Target, an RES domain-containing protein from Opitutae (possibly a single domain of it): MNFRLDYNRSAFAIFEVTFFGGLTPTWREESGFPAIYATEQEAQIEIAEMLILQLGQFIAGEREFDDAQSISDFILPVKVWSDGSIETERGRRFGAEPW

Starting antibody Fv, heavy-chain and light-chain variable domains: VH: DVQLQESGPSLVKPSQTLSLTCSVTGDSITRGQWSWIRKFPGNRLEYMGYVMYDGRIYYNPSLKSRISITRDTSKNQYYLDLNSVTTEDTATYYCANLAKGYWGQGTLVTVSA VL: DIVLTQSPATLSVTPGNSVSLSCRASQSVYYSLHWYQQKSHESPRLLIKYTKERASGIPSRFRGRGRGTRFRLSINSVETEDFGMYFCQQAFLLPYTFGGGTKLEIK

Folding the sequences together gives this model.
């Protein structure tokens, strides 16, 4: 079955800034497509769980304090196309990355 | 520049205690978590345990009461004792700080009659 | 104990090409998965910590990704210095455990 690229829906995704100032999705599914969240709160919970894990790692002596106390990743609203790719409000599109 | 160096005998007889020292230079063992890991013939790695910056200890249950990890902060050293060894304890032993990515060079200990 | 299964066991590649190494956990380790490189007669070298964070001094051609039970290490444009053994390690539950390794060799 072929998906049509003229179909989309709203969602959220978590991004990080690359070394050269670009964007990349932080997390990808087994398919290679970016992980998406139906609501902003679901994405916020993911970031909160990451921070809790990092702070726990510091307490356990597994991670340095400065490294553990912050997350630079951030949430953007996205359109999700029928092929599973996502698009930011500025038009940047992210599809599957090969494994 | 941080360096970890294992030292101790390379040959230990069955039923004896395997004793190793990790000497740390360039960082203090009063910071972070300091581990022992061993690599068996056939490339299988086993995490043995740690001593924490504040002296807390963890031992892999697979080693039960045979393992003891201690330290001497004045010498910046920590130690592994493994009691009642058998030939199955033959391995390359590493000291490591996994969080920082520091590993010693490794020392092969052979358990043989 | 959490079992980590690495595949393939051996991966042959021509320098300049890209590869992806797999690590699968027997249960979720969330993001607490590290990657090491070990060359012959050397100690392990930390490459990637916590799924995607490159260790100090690691080139950007090394990228990690995954979550939960499935993880990948990508090496874009493999260089001759990259050949050797690669291990994954979970740091979610004690005892920490290691995968069986993937050997990266020249084609």

The site on the target comprised a helical surface between Glu46 and Ala60, the adjoining Gly61–Glu64 loop, loop residues between Thr26 and Tyr37, strand residue Glu16, and the C-terminal Glu97–Trp99. Residues are numbered sequentially along each chain, without an antibody numbering scheme. All structures and binding effects were computed rather than measured, and may be mistaken.

Each variant was compared with the baseline, the best design up to that point. The first baseline was the starting Fv, which could not be placed on the target with confidence.

## Variant 1: light-chain positions 53 and 91

Given light-chain Glu53 to Tyr in CDR-L2 and Ala91 to Leu in CDR-L3, predicted binding stayed about level. Neither design had a reliable placement, so no contacts could be assigned to the larger, more hydrophobic side chains. The baseline was kept.

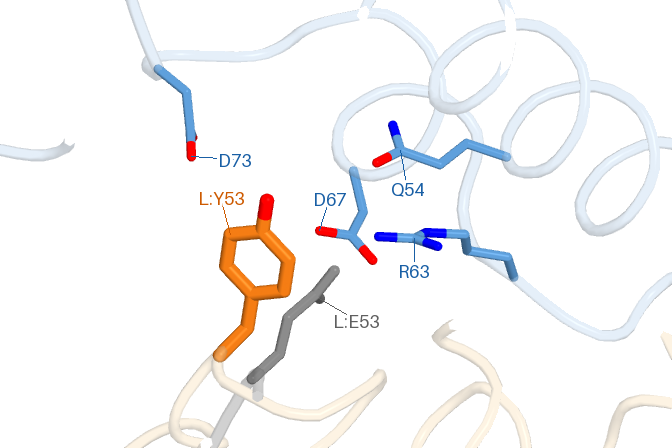
Light-chain Glu53 to Tyr with target Gln54, Arg63, Asp67 and Asp73, showing the old side chain in gray, the new one in orange and target residues in blue. Here and below, any dashes link polar atoms that lie close in one sampled model; the text counts only contacts that most of the models share.

## Variant 2: light-chain position 31

The light-chain Tyr31 to Gly variant's predicted engagement with the target faded. The replacement stripped an aromatic side chain from CDR-L1, but with both placements uncertain, the decline could not be traced to a contact. Tyr31 stayed.

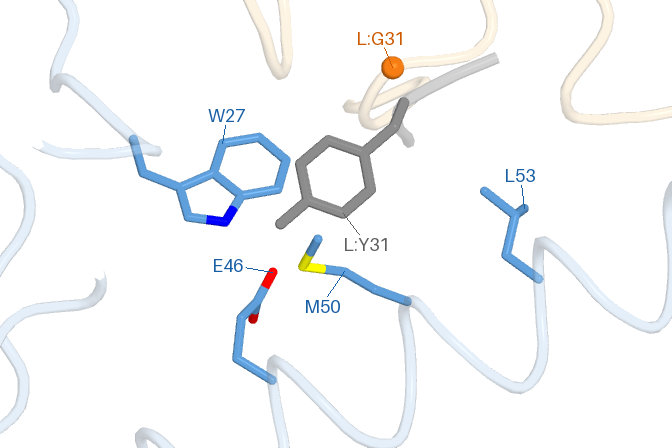
Light-chain Tyr31 to Gly with target Trp27, Glu46, Met50 and Leu53.

## Variant 3: heavy-chain position 52

With heavy-chain Met52 to Leu, predicted binding improved. The Fv now took up a defined position, with Leu52 of CDR-H2 grazing target Ala60 and Gly61. A branched, less flexible side chain may have suited these small residues, although so light a contact hardly explained the gain. This variant became the baseline.

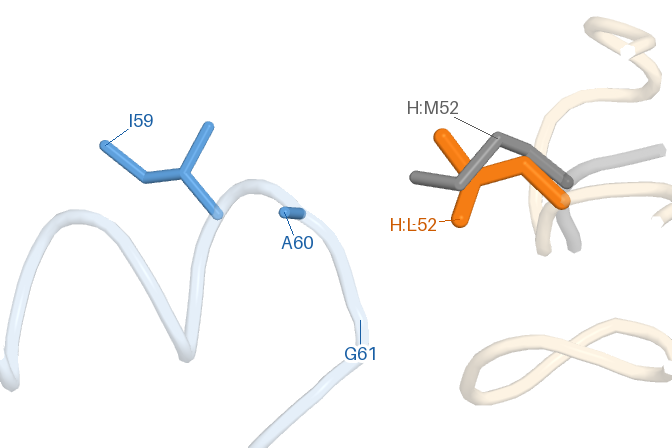
Heavy-chain Met52 to Leu with target Ile59, Ala60 and Gly61.

## Variant 4: heavy-chain position 53 and light-chain position 32

Owing to heavy-chain Tyr53 to Lys and light-chain Ser32 to Asp, the modelled complex weakened greatly. In the baseline, Tyr53 (CDR-H2) hydrogen-bonded to the backbone of target Ile59, and Ser32 (CDR-L1) to target Gln57. With charged residues at both positions, no reliable placement remained. Their effects could not be separated, and both were discarded.

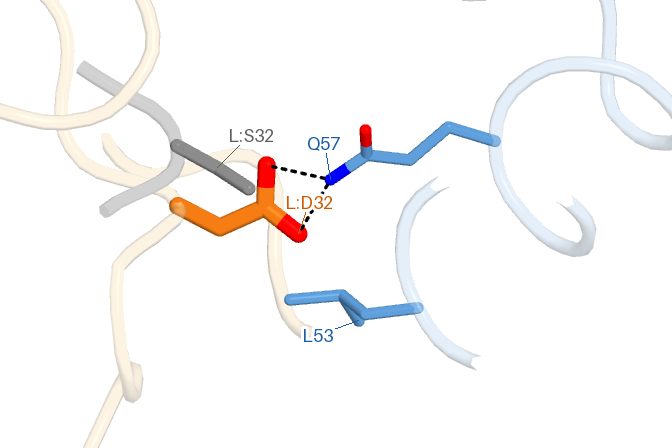
Light-chain Ser32 to Asp with target Leu53 and Gln57.

## Variant 5: light-chain position 30

After light-chain Tyr30 to Phe, predicted binding was essentially unchanged. Either ring at this CDR-L1 position only brushed target Leu53, suggesting that the hydroxyl contributed little. Light-chain Arg65 and Arg72 lost hydrogen bonds to the backbone of target Pro98 and Trp99, respectively, at no evident cost. The baseline was kept.

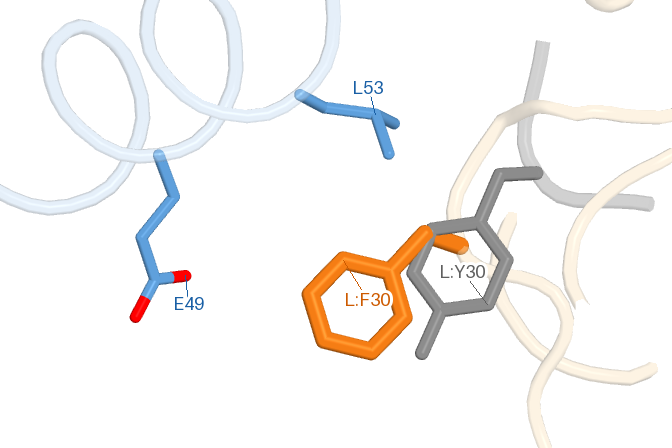
Light-chain Tyr30 to Phe with target Glu49 and Leu53.

## Variant 6: heavy-chain position 52

In terms of predicted binding, heavy-chain Leu52 to Ser was a large step backward. Leucine had lain lightly against target Ala60 and Gly61, whereas serine left the Fv without a dependable placement. A small polar group probably could not supply the nonpolar bulk needed here. Leu52 stayed.

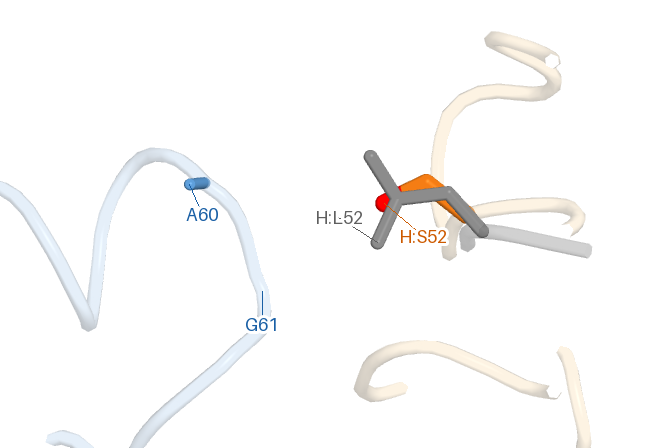
Heavy-chain Leu52 to Ser with target Ala60 and Gly61.

## Variant 7: light-chain position 31

Given light-chain Tyr31 to Lys, predicted binding dropped sharply. The tyrosine had rested against target Trp27, Met50 and Leu53 and hydrogen-bonded to the Met50 backbone. With lysine, the placement became uncertain, plausibly because a flexible, charged chain was a poor substitute for a ring on this hydrophobic patch. The replacement was discarded.

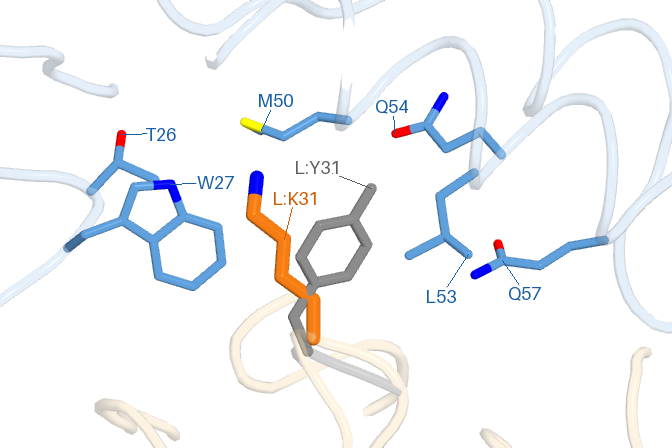
Light-chain Tyr31 to Lys, laid onto the earlier design's pose, with target residues including Trp27, Met50 and Leu53.

## Variant 8: light-chain position 54

The light-chain Arg54 to Leu variant's modelled engagement remained about steady. The CDR-L2 arginine had only skimmed target Phe19, and leucine made no persistent contact, consistent with a peripheral position. The baseline was kept.

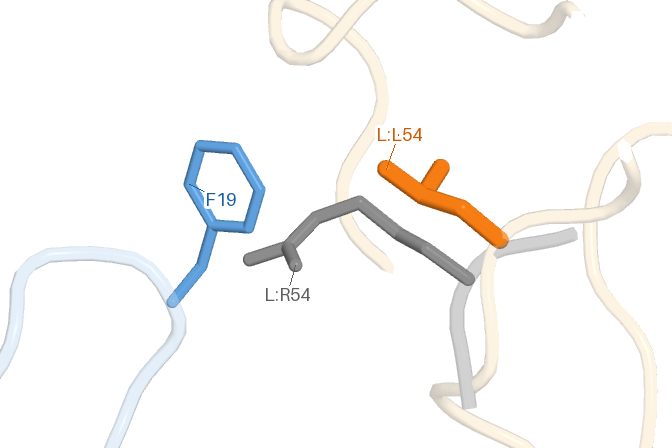
Light-chain Arg54 to Leu with target Phe19.

## Variant 9: light-chain position 96

With light-chain Tyr96 to His, predicted binding improved greatly. The CDR-L3 tyrosine had packed against and hydrogen-bonded to target Glu62, which the smaller histidine scarcely reached, and the Fv shifted. Heavy-chain Leu52 now packed against target Ala60, and heavy-chain Tyr53 against Gly61, which heavy-chain Gln33 released. Light-chain Tyr31 left target Leu53 and exchanged its hydrogen bond to the Met50 backbone for one to Glu46.

The gain therefore seemed to come from reseating the Fv, perhaps permitted by the smaller ring. This variant became the baseline.

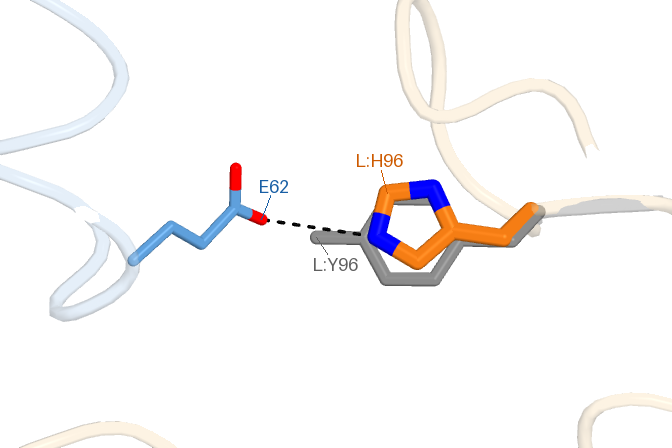
Light-chain Tyr96 to His with target Glu62, the old binder laid onto the new pose.

## Variant 10: light-chain position 31

Owing to light-chain Tyr31 to Phe, the modelled complex weakened markedly. Tyrosine had packed against target Trp27 and Glu46 and hydrogen-bonded to the latter. Phenylalanine, lacking the hydroxyl, lay against Trp27, Met50 and Leu53 as the Fv shifted. Light-chain Lys49 gained a salt bridge to target Asp67, but heavy-chain Leu52 lost its packing on Ala60, and light-chain Thr51 its packing on Trp27. The hydroxyl appeared to help hold the favored orientation, and Tyr31 stayed.

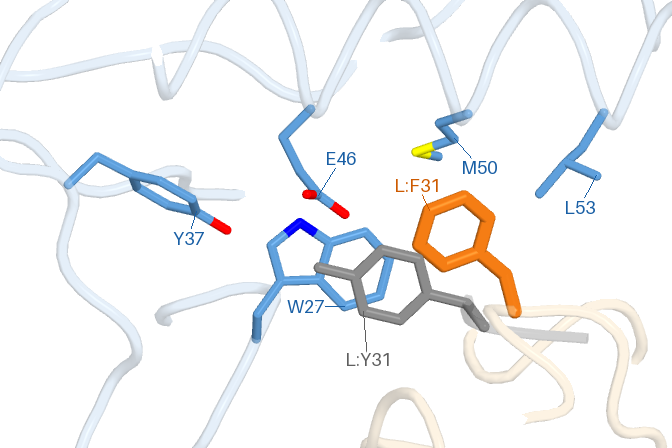
Light-chain Tyr31 to Phe with target Trp27, Tyr37, Glu46, Met50 and Leu53.

## Variant 11: heavy-chain position 32

After heavy-chain Gly32 to Ile, predicted binding was reduced. The CDR-H1 glycine had made only glancing contact with target Gly61. Isoleucine packed against it, as did heavy-chain Gln33, but heavy-chain Leu52 lost its packing on target Ala60. The added bulk may have displaced a more useful contact, and the replacement was discarded.

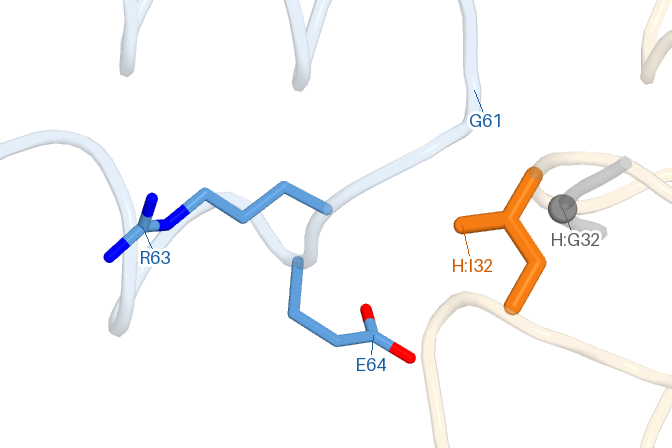
Heavy-chain Gly32 to Ile with target Gly61, Arg63 and Glu64.

## Variant 12: light-chain positions 30 and 54

In terms of predicted binding, light-chain Tyr30 to Phe together with Arg54 to Leu was an improvement over the baseline. Phe30 packed against target Glu49 as well as Leu53, the tyrosine's only partner, while position 54 had no lasting contact before or after. In the light-chain framework, Ser22 gained a hydrogen bond to target Glu30, Arg63 packed against Glu97, and Arg65 traded packing on Glu30 for a salt bridge to Glu97.

Each replacement had been neutral alone on an earlier baseline, so the gain could have reflected their combination or the intervening shift. Both were carried forward.

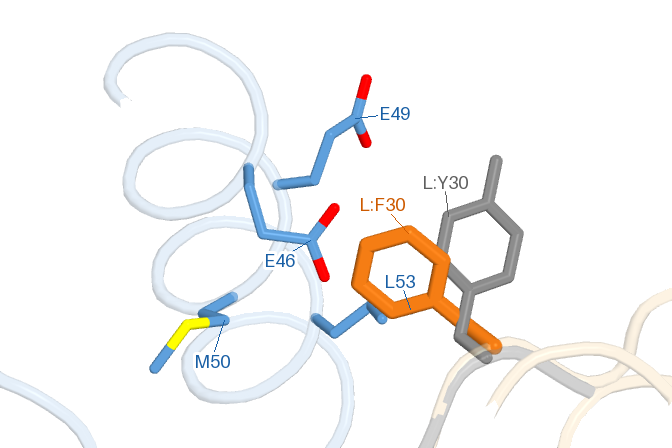
Light-chain Tyr30 to Phe with target Glu46, Glu49, Met50 and Leu53.

## Variant 13: light-chain position 31

Given light-chain Tyr31 to Val, predicted binding fell steeply. Valine kept the contact with target Trp27 but lost the packing on Glu46 and Met50 and the hydrogen bond to Glu46, presumably lacking both reach and a polar tip. The Fv shifted, heavy-chain Leu52 and Tyr53 lost their packing on target Ala60 and Gly61, and heavy-chain Lys100 lost its salt bridge to target Glu64. The baseline was kept.

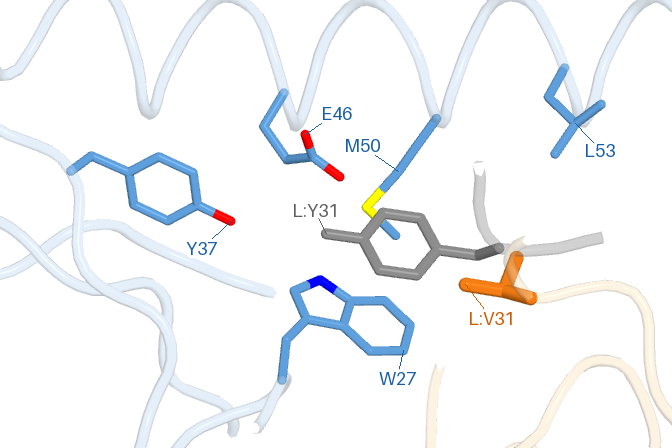
Light-chain Tyr31 to Val with target Trp27, Tyr37, Glu46, Met50 and Leu53.

## Variant 14: heavy-chain position 53

The heavy-chain Tyr53 to Ile variant's predicted engagement faded substantially. Tyrosine had hydrogen-bonded to the backbone of target Ile59 and packed against Gly61, whereas isoleucine held no stable contact. Heavy-chain Gln33 also lost its hydrogen bond to the target Ala60 backbone, and heavy-chain Lys100 its salt bridge. This exposed backbone seemed to favor a flat ring bearing a hydrogen-bond donor. Tyr53 stayed.

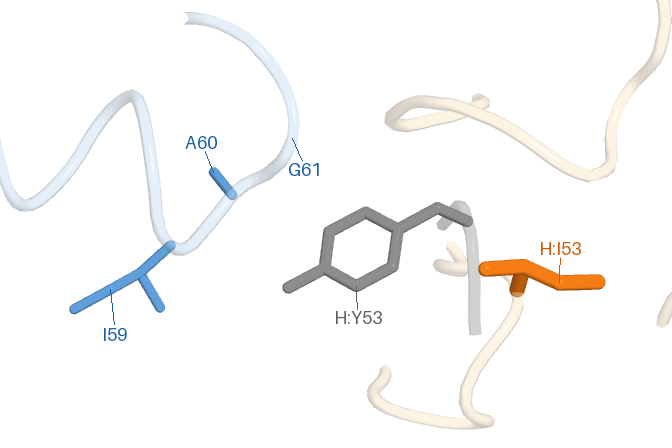
Heavy-chain Tyr53 to Ile with target Ile59, Ala60 and Gly61.

## Variant 15: light-chain position 51

With light-chain Thr51 to Ile, predicted binding suffered badly. Both CDR-L2 residues packed against target Trp27, so the local contact did not explain the result. Elsewhere, heavy-chain Leu52 and Lys100 and light-chain Ser22 lost their respective interactions with target Ala60, Glu64 and Glu30. The larger side chain may have disturbed the overall fit, and it was discarded.

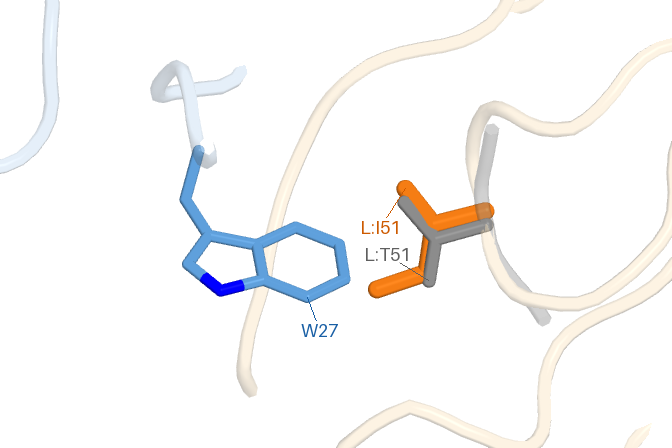
Light-chain Thr51 to Ile with target Trp27.

## Variant 16: heavy-chain position 52

Owing to heavy-chain Leu52 to Met, a reversion to the starting residue, the modelled complex weakened. Leucine had packed against target Ala60, while methionine only brushed Ile59 and Ala60. Heavy-chain Tyr53 gained contact with Ala60, but the heavy-chain Gln33 hydrogen bond and Lys100 salt bridge disappeared. As in variant 3, leucine's shape appeared to matter beyond hydrophobicity alone, and Leu52 stayed.

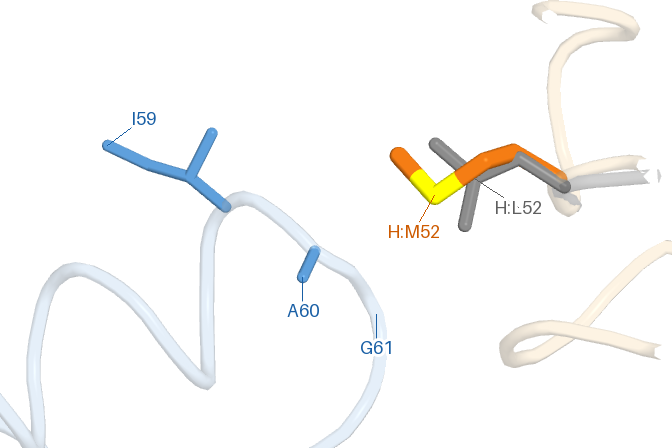
Heavy-chain Leu52 to Met with target Ile59, Ala60 and Gly61.

## Variant 17: light-chain positions 30 and 31

After light-chain Phe30 to Leu and Tyr31 to Leu, predicted binding was greatly reduced. Leu30 lost target Glu49 and only grazed Leu53. Leu31 retained Trp27 and Met50 but lost the packing and hydrogen bond with Glu46. The Fv shifted, giving up the same heavy-chain contacts as in variant 13. That resemblance suggested a role for position 31, although neither replacement was tested alone. Both were discarded.

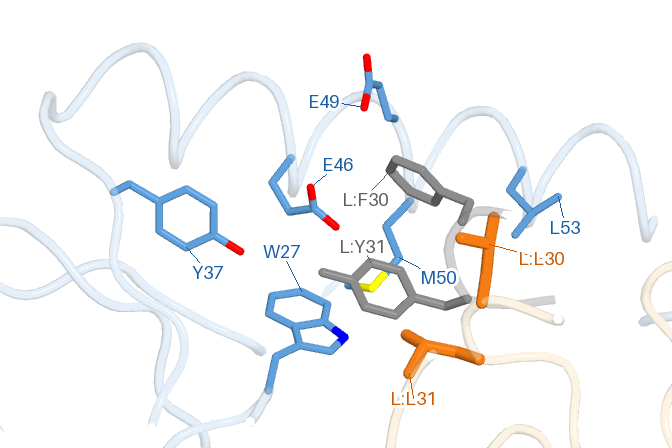
Light-chain Phe30 to Leu and Tyr31 to Leu with target residues including Trp27, Glu46, Glu49, Met50 and Leu53.

## Final design and target preferences

The best design was variant 12, carrying heavy-chain Met52 to Leu and light-chain Tyr30 to Phe, Arg54 to Leu and Tyr96 to His. It had a confidently modelled interface and was predicted to bind far better than the starting Fv.

Final sequences: VH: DVQLQESGPSLVKPSQTLSLTCSVTGDSITRGQWSWIRKFPGNRLEYMGYVLYDGRIYYNPSLKSRISITRDTSKNQYYLDLNSVTTEDTATYYCANLAKGYWGQGTLVTVSA VL: DIVLTQSPATLSVTPGNSVSLSCRASQSVFYSLHWYQQKSHESPRLLIKYTKELASGIPSRFRGRGRGTRFRLSINSVETEDFGMYFCQQAFLLPHTFGGGTKLEIK

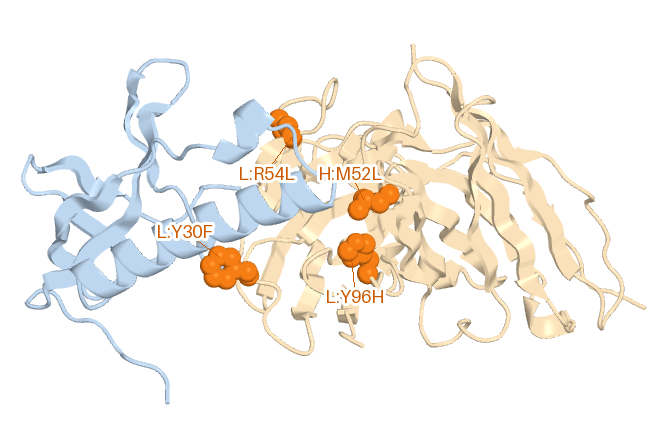
The whole final complex, with the target in pale blue, the binder in pale orange and side chains differing from the start as orange spheres.

The predictions favored two anchoring regions. In the light chain, Tyr31 combined a ring against target Trp27 and Met50 with a hydrogen bond to Glu46, beside an aromatic residue at position 30 over target Glu49 and Leu53. In the heavy chain, a branched, nonpolar Leu52 met target Ala60, while Tyr53 and Gln33 hydrogen-bonded to the Ile59 and Ala60 backbone. At light-chain position 96, histidine was preferred to tyrosine despite making less contact.

Charge pairs surrounded these anchors, although their individual value was not isolated. Heavy-chain Lys100 paired with target Glu64, and light-chain Lys52 and Glu53 with target Glu16 and Arg63. Light-chain framework Arg63, Arg65, Arg67 and Arg72 met the acidic patch of target Glu29, Glu30 and Glu97.

The predictions argued against replacing either anchoring tyrosine, placing serine or methionine at heavy-chain position 52, or adding bulk at heavy-chain position 32 or light-chain position 51. Overall, they favored side chains that preserved both anchors at once over those that merely added a local contact.